A tryptophan near the end of the chain, with a phenylalanine a few residues beyond it, marks the site considered here on ribosome maturation factor RimM from Coxiella burnetii. The site combines aromatic and polar loop residues with strands that carry both hydrophobic and charged side chains.

Target sequence: MKPNDKVIIGRLARPYGLRGWIKVVSFTHPIDNLLNHPTWQIQHNNEWQPLKLQAGKLHEPFLVVKLENIDDPETAKHYTNDLIAIERGALGALKEGDYYWTDLIGLAVVNTHGIELGTVDSLIETGSNDVLVVRSKERERLIPYTSYTIQSIDLEKKIIVVEWDADF

The starting design is a helical minibinder of 77 residues: SRAERPRLIAKFARSVKLMARKHYRESDNPEFRRSIEGYLRELDDLEGGARTDADYEALLQAALRVQDQVAEEARQQ

This is the structural model for those sequences.
């Protein structure tokens, strides 16, 4: 199995309620994009195994999901901190403005004047336009992911071009 | 991590405030100038009073609103 066959889209967190529901930390934008995939790959006991997504909903400020055959909190607890992925081949074309966080982390950020601003280190979830945490040796910049600011993304070259003043 | 989130929100709010002040000084759009004055005052108040997780979430949303106004003004320039 190639280590790059999977796209990490989130992480299972603590059990929610008494019926086997589980809180989810989403690594997608929009936050509920991962609910569009009917089967998830769960990294459980260092092995990837498929589990069907039976239901999911935004229970602000978090997502909760119901996975097949996980019907009580003791069973659900065994999955805490397990990573959620989908097969790369199952990735459809994303709508403009949609993204997976793992696709953005590690990309070089350059502004429209050719100035290197740093590398995407992480994101801040906001419920609307997420904010890129962009780091270089000298600076930490916080760049909102908006249609105006993001000019282009090239995942093959690992570059994001932004409309952003280097002074901020 | 969760310890990092309030720090990043506060930094974002400070950065947005600086950008807004720059655009305010450079803009001749009276609607933008009046609007941003109110938003900056709100942002200053929330920044100074933030203590709880809920306070920081309110600060984040206020900063995003200011950023939207700045971006809208920049698009029209």
């Amino acid at each position: 199995m190639k280590p790059n066959d999977k796209v990490i889209i989130g992480r299972l967190a603590r059990p929610y309620g008494l019926r086997g529901w589980i809180k989810v930390v989403s690594f997608t934008h929009p936050i509920d994009n991962l609910l569009n995939h009917p089967t998830w790959q769960i990294q459980h006991n260092n092995e990837w195994q498929p589990l069907k997504l039976q239901a999911g909903k935004l229970h602000e400020p978090f997502l909760v999901v119901k996975l097949e055959n996980i019907d009580d909190p003791e069973t659900a607890k065994h999955y805490t901190n397990d990573l959620i992925a989908i097969e790369r081949g199952a990735l459809g074309a994303l709508k403009e403005g949609d993204y997976y966080w793992t696709d953005l982390i590690g990309l070089a950020v350059v502004n429209t004047h050719g100035i290197e601003l740093g590398t995407v280190d992480s994101l801040i979830e906001t419920g609307s336009n997420d904010v890129l945490v962009v780091r270089s040796k000298e600076r930490e910049r916080l760049i909102p992911y908006t249609s105006y600011t993001i000019q282009s993304i090239d995942l093959e070259k690992k570059i994001i071009v932004v409309e952003w003043d280097a002074d901020f | 991590s969760r310890a990092e989130r309030p720090r990043l929100i506060a930094k974002f709010a400070r950065s947005v405030k600086l950008m807004a002040r720059k655009h305010y000084r450079e803009s001749d759009n009276p609607e933008f100038r009046r609007s941003i004055e109110g938003y900056l005052r709100e942002l200053d108040d929330l920044e100074g009073g933030a203590r709880t997780d809920a306070d920081y979430e309110a600060l984040l949303q206020a900063a995003l609103r200011v950023q939207d106004q700045v971006a809208e003004e920049a698009r029209q320039q």

Helices 1 and 3 of the binder face the target, and all residues numbered above 77 belong to the target. Every structure here is computed, and each effect comes from a model's assessment of the interface rather than from measurement. Each mutant is made from, and compared with, the best design so far, called the current lead.

## Mutant 1

The replacement is M to I at position 19, where the methionine of helix 1 rests against target W164 and F168. It is predicted to be damaging. Isoleucine touches D167 and F168 instead, and the binder shifts, losing the hydrogen bond from its K11 to the E140 backbone. A side chain branched at the beta carbon, next to the backbone, may fit poorly here.

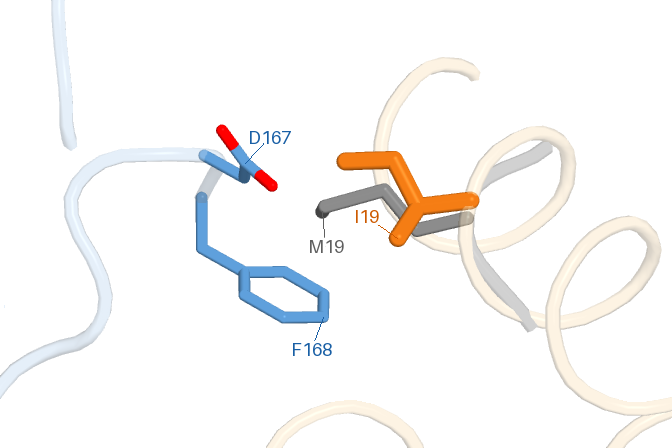
M to I at position 19 near target D167 and F168, with the old binder laid onto the new pose, the old side chain gray, the new one orange and target residues blue. Here and below, any dashes link polar atoms that lie close in one sampled model; the description keeps to bonds found in a majority of the models.

## Mutant 2

Binder R7 forms a salt bridge with target E140 and lies near the like-charged R135. With R to N at position 7, the design is far less likely to bind, by the model. Asparagine makes no steady contact, and the bridge from binder E4 to R135 also disappears, suggesting that arginine supports a wider network of charges.

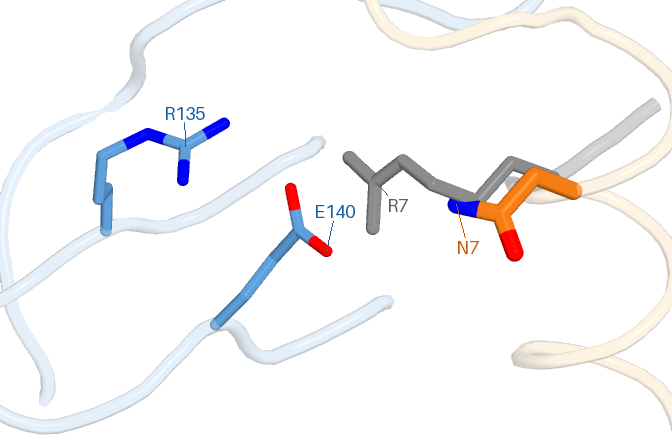
R to N at position 7, with target R135 and E140.

## Mutant 3

In helix 3, Q to A at position 61 replaces a glutamine that hydrogen-bonds to the backbone of target T126. The prediction is that this is probably damaging. Alanine has no lasting contact, and the missing bond would explain a loss.

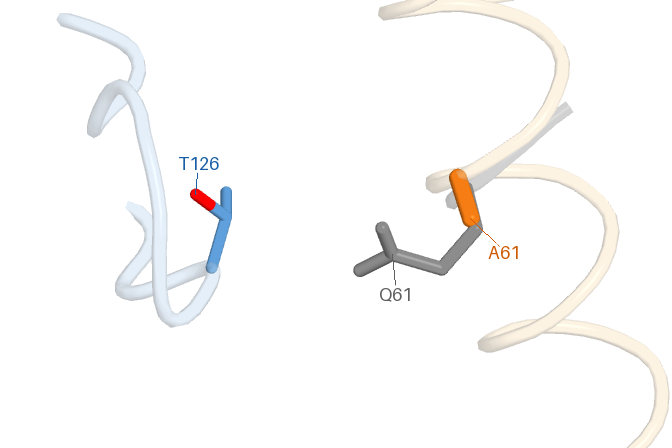
Q to A at position 61, beside target T126.

## Mutant 4

This mutant combines S to D at position 15 with M to Y at position 19. The serine only grazes target F168, while the methionine lies against W164 and F168. The pair is predicted to be severely damaging. In a shifted pose, tyrosine touches F168 and hydrogen-bonds to D165, aspartate brushes E140 and F168, and binder K11 loses its salt bridge. Either the added bulk or the negative charge could be responsible.

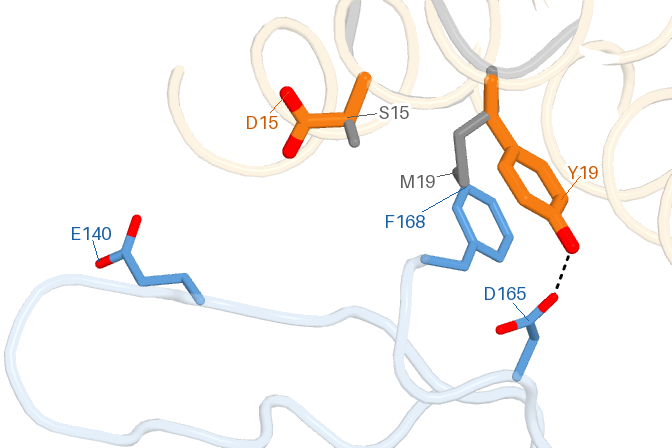
S to D at position 15 and M to Y at position 19, with target E140, D165 and F168 and the old binder laid onto the new pose.

## Mutant 5

Here M to Y at position 19 is made alone, again replacing the methionine against target W164 and F168. The model finds binding much less likely. Tyrosine keeps both partners, but binder E4 loses its bridge to R135. The rigid ring may disturb the seating of helix 1, and it needs no accompanying aspartate to do harm.

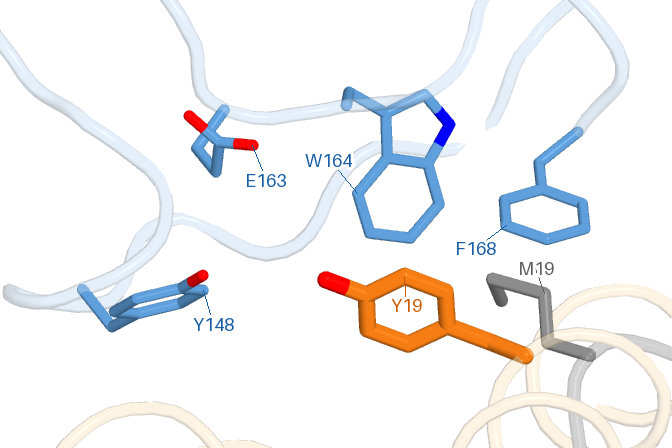
M to Y at position 19, among target Y148, E163, W164 and F168.

## Mutant 6

Binder L8 packs against target I124 and L142, while K11 lies along L142 and holds E140 by a salt bridge and a backbone hydrogen bond. Together, L to A at position 8 and K to Q at position 11 are predicted to be highly damaging. The model can no longer place the binder reliably. Lost hydrophobic bulk and lost charge are both plausible causes.

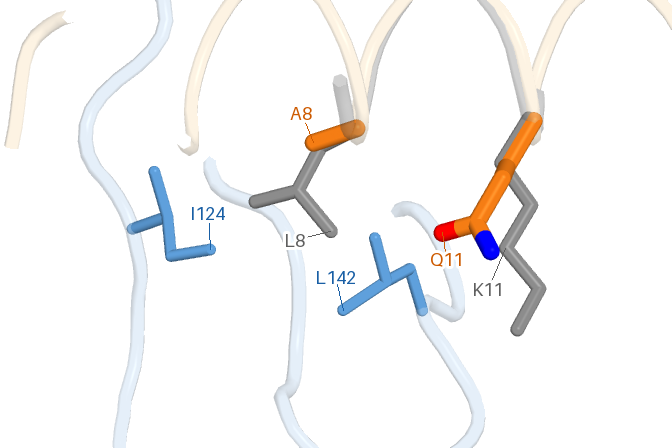
L to A at position 8 and K to Q at position 11, with target I124 and L142 and the old binder laid onto the new pose.

## Mutant 7

M to L at position 19 changes the side chain that meets target W164 and F168. The replacement is predicted to be tolerated, with no real gain, so the current lead stays. Leucine retains both contacts, perhaps because it resembles methionine in size and branches farther from the backbone than isoleucine does.

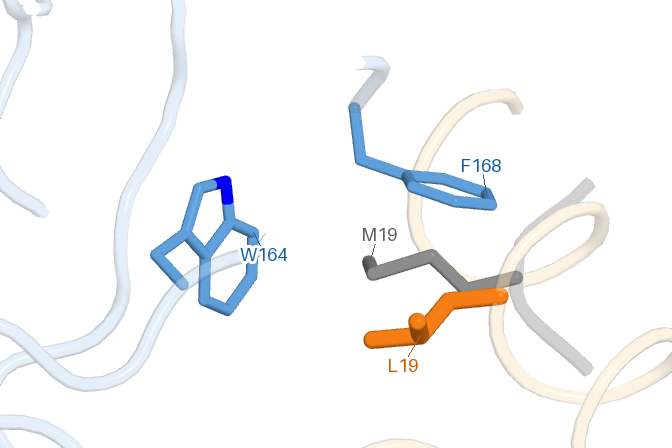
M to L at position 19, with target W164 and F168.

## Mutant 8

K to Q at position 11 is paired with L to E at position 60. The lysine engages target E140 and L142, and the leucine, in helix 3, leans on T126. By the model, this mutant is far less likely to bind. No dependable pose emerges. Both replacements make the binder more negative, which may suit this acidic site poorly, but their effects cannot be separated.

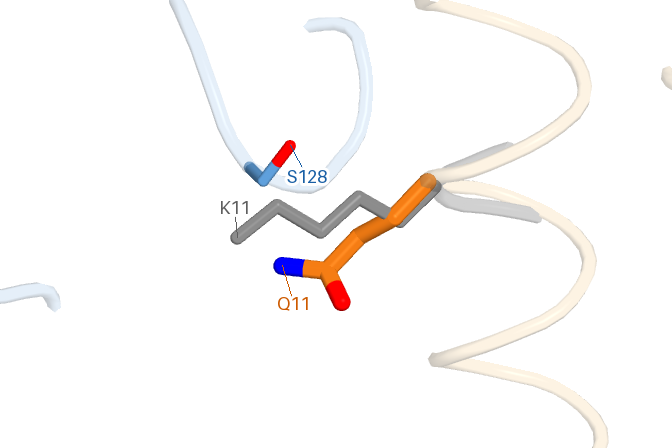
K to Q at position 11, with target S128 and the old binder laid onto the new pose.

## Mutant 9

K to N at position 11 exchanges the lysine that contacts target E140 and L142 for a short, neutral amide. This is predicted to be advantageous, and the mutant becomes the current lead. Asparagine hydrogen-bonds to E140, but the salt bridge and packing are gone, and binder M19 leaves W164. These contacts do not readily explain the gain.

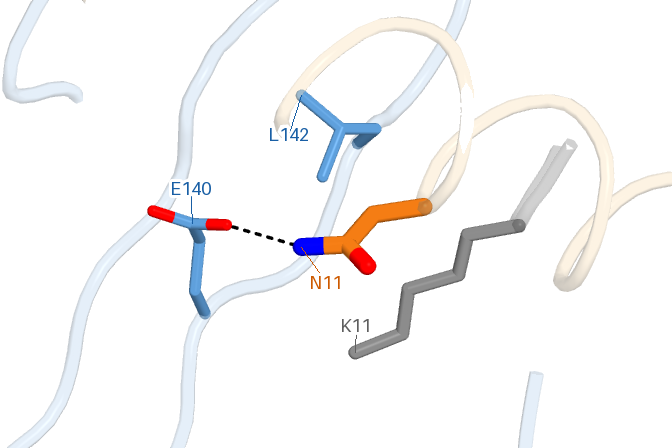
K to N at position 11, with target E140 and L142.

## Mutant 10

In the current lead, binder L8 sits against target I124. L to A at position 8, now made alone, is predicted to be severely damaging. The binder's placement becomes uncertain, which suggests that leucine is a hydrophobic anchor for which a methyl group is too small a substitute.

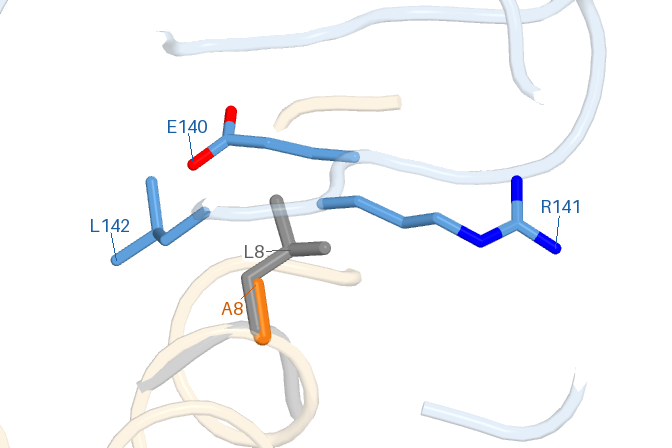
L to A at position 8, with target E140, R141 and L142 and the old binder laid onto the new pose.

## Mutant 11

G to E at position 38 alters a helix 2 residue with no stable contact to the target. Binding becomes much less likely, by the model. Glutamate makes no steady contact either, although binder F12 loses target V131 while L8 gains E140 and M19 regains W164. The contacts offer no clear reason for so large an effect.

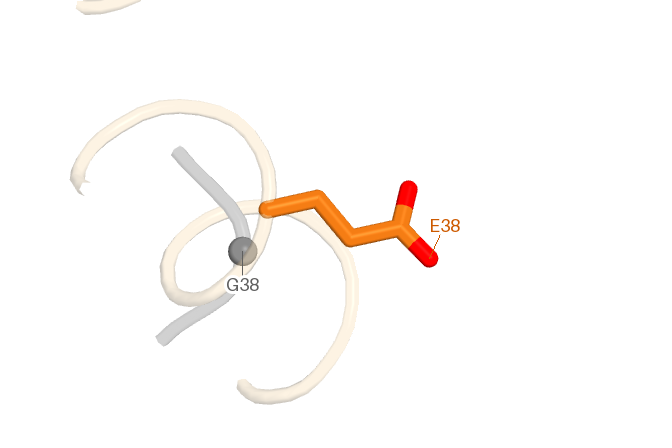
G to E at position 38, with no target residue close enough to draw.

## Mutant 12

Binder L18 rests on target F168, and L to I at position 18 changes its shape without changing its size. The replacement is predicted to be strongly damaging. Isoleucine still touches F168, but binder K22 loses that ring and F12 loses V131. Beta branching may unsettle the neighbouring packing of helix 1.

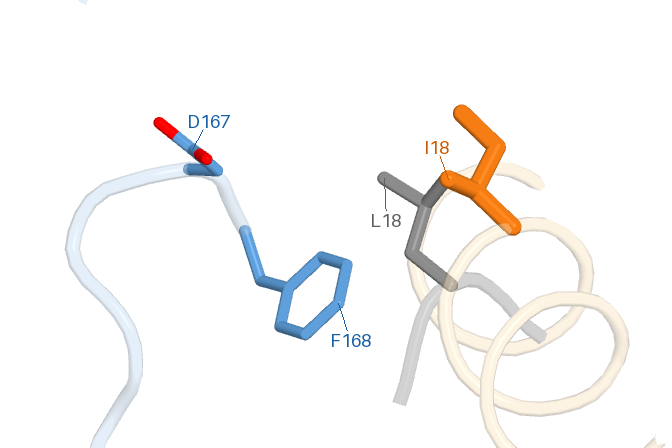
L to I at position 18, with target D167 and F168.

## Mutant 13

M to V at position 19 shortens a side chain that now touches only target F168. The model rates this mutant less likely to bind. Valine meets D167 and F168, and the binder shifts, losing contacts with I124, V131 and E140. The resemblance to isoleucine at this position points again to beta branching.

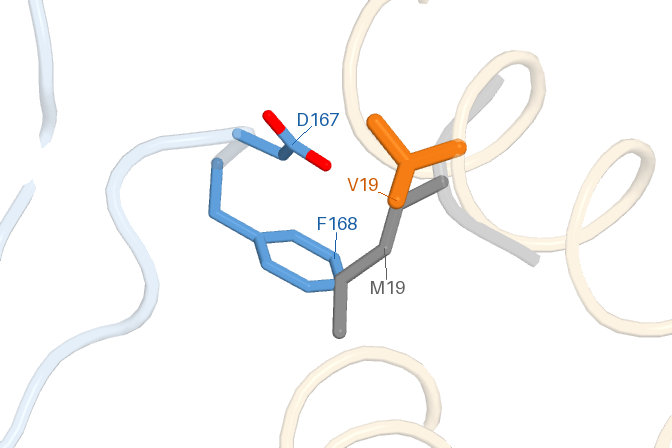
M to V at position 19, with target D167 and F168 and the old binder laid onto the new pose.

## Mutant 14

In helix 3, binder Q67 lies against target P144. Q to F at position 67 is predicted to be advantageous and joins N11 in the current lead. The ring reaches P144, T146, Y148 and W164, and binder S15 now meets W164 too. This largely nonpolar patch accommodates phenylalanine, although the gain may owe as much to removing glutamine as to adding a ring.

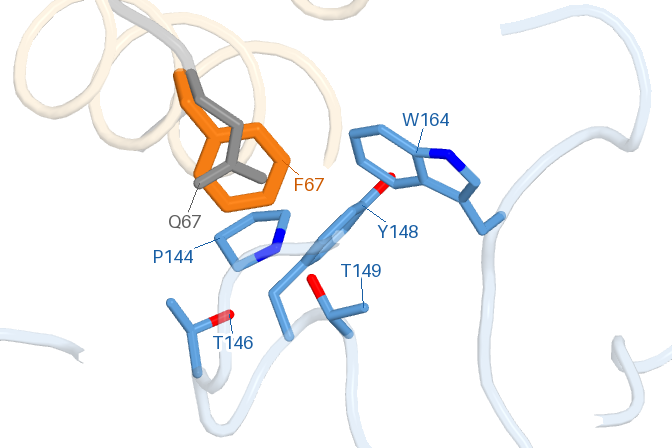
Q to F at position 67, among target P144, T146, Y148, T149 and W164.

## Mutant 15

L to R at position 18 puts a charge where leucine touches target F168. The mutant is about as likely to bind, by the model, and is not carried forward. Arginine keeps the F168 contact while approaching the like-charged R139. Its unbranched hydrocarbon stem can probably stand in for leucine.

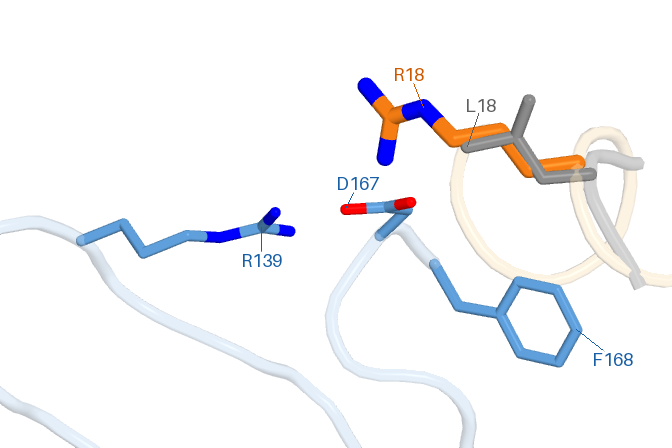
L to R at position 18, with target R139, D167 and F168.

## Mutant 16

N to K at position 11 comes with E to A at position 31. The asparagine hydrogen-bonds to target E140, whereas the glutamate, in helix 2, has no regular target partner. The pair is predicted to be advantageous, and both enter the current lead. Lysine recovers its salt bridge and backbone hydrogen bond to E140 and its packing against L142, while alanine stays off the interface. Neither can be credited alone, particularly as asparagine outperforms lysine in an earlier background.

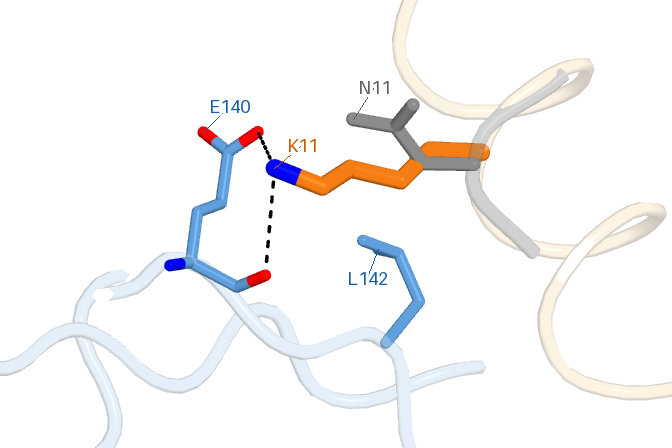
N to K at position 11, with target E140 and L142.

## Mutant 17

Binder F67 contacts target P144, T146, Y148 and W164. F to N at position 67 is predicted to be tolerated, with little change, and the current lead keeps phenylalanine. Asparagine only skims P144, T146 and W164. The ring's broad packing thus appears dispensable in this background, and contacts alone do not explain its earlier advantage over glutamine.

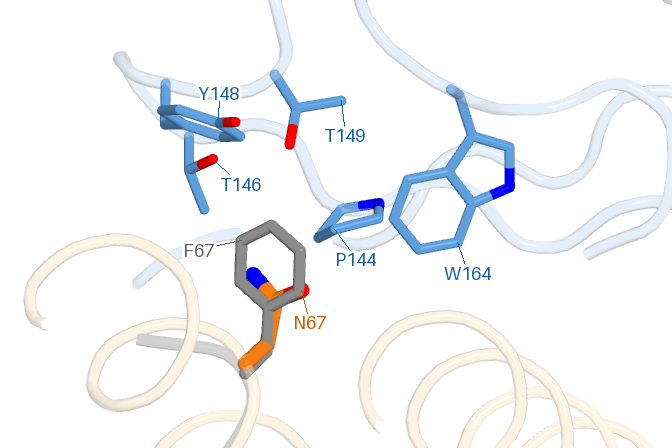
F to N at position 67, among target P144, T146, Y148, T149 and W164.

## Mutant 18

A to V at position 71 enlarges a helix 3 residue lying against target Y148. The model finds binding neither more nor less likely, so alanine stays. Valine touches the same ring while binder R75 loses it, so any benefit of extra bulk may be cancelled.

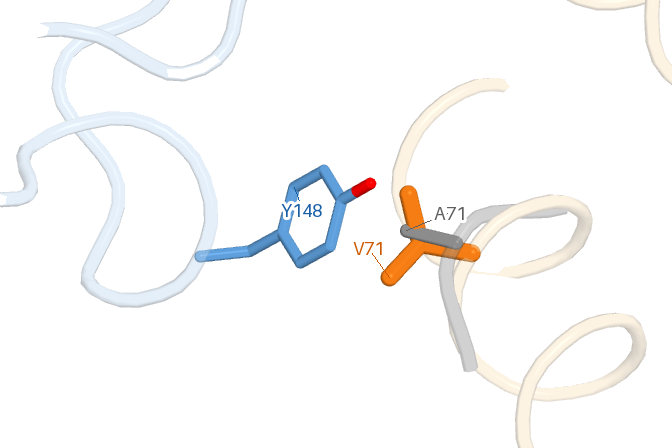
A to V at position 71, beside target Y148.

## What the target favors

The best design is mutant 16, which is far more likely to bind than the starting design, by the model. With lysine restored at position 11, it differs from the start only by E to A at position 31 and Q to F at position 67.

Final sequence: SRAERPRLIAKFARSVKLMARKHYRESDNPAFRRSIEGYLRELDDLEGGARTDADYEALLQAALRVFDQVAEEARQQ

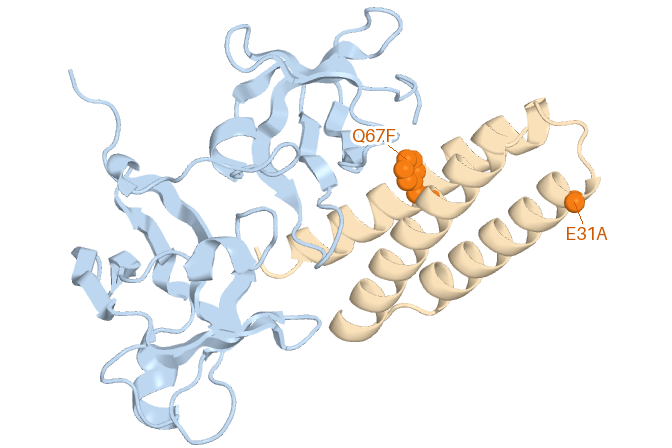
The final complex, with the target pale blue, the binder pale orange and the side chains that differ from the start as orange spheres.

The predictions favor a binder whose helix 1 lays hydrophobic side chains across the target's strands. Leucine at position 8 covers I124 and L142, and the unvaried F12 covers V131, L142 and P144. Beside them, arginine at position 7 pairs with target E140, and binder E4 pairs with R135. Position 11 suits a side chain that bonds to E140, either lysine or asparagine depending on the background. Against target F168, the model prefers leucine or arginine at position 18 and methionine or leucine at position 19.

On helix 3, glutamine at position 61 is probably worth keeping for its hydrogen bond to the T126 backbone. There is more freedom near target P144 and Y148, where position 67 accepts phenylalanine or asparagine and position 71 accepts alanine or valine.

The predictions argue against shortening the side chains at positions 7 and 8, against beta branching at 18 or 19, and against tyrosine at 19. They also disfavor every mutant that introduces an acidic residue, although only glutamate at position 38, away from the interface, is tested alone.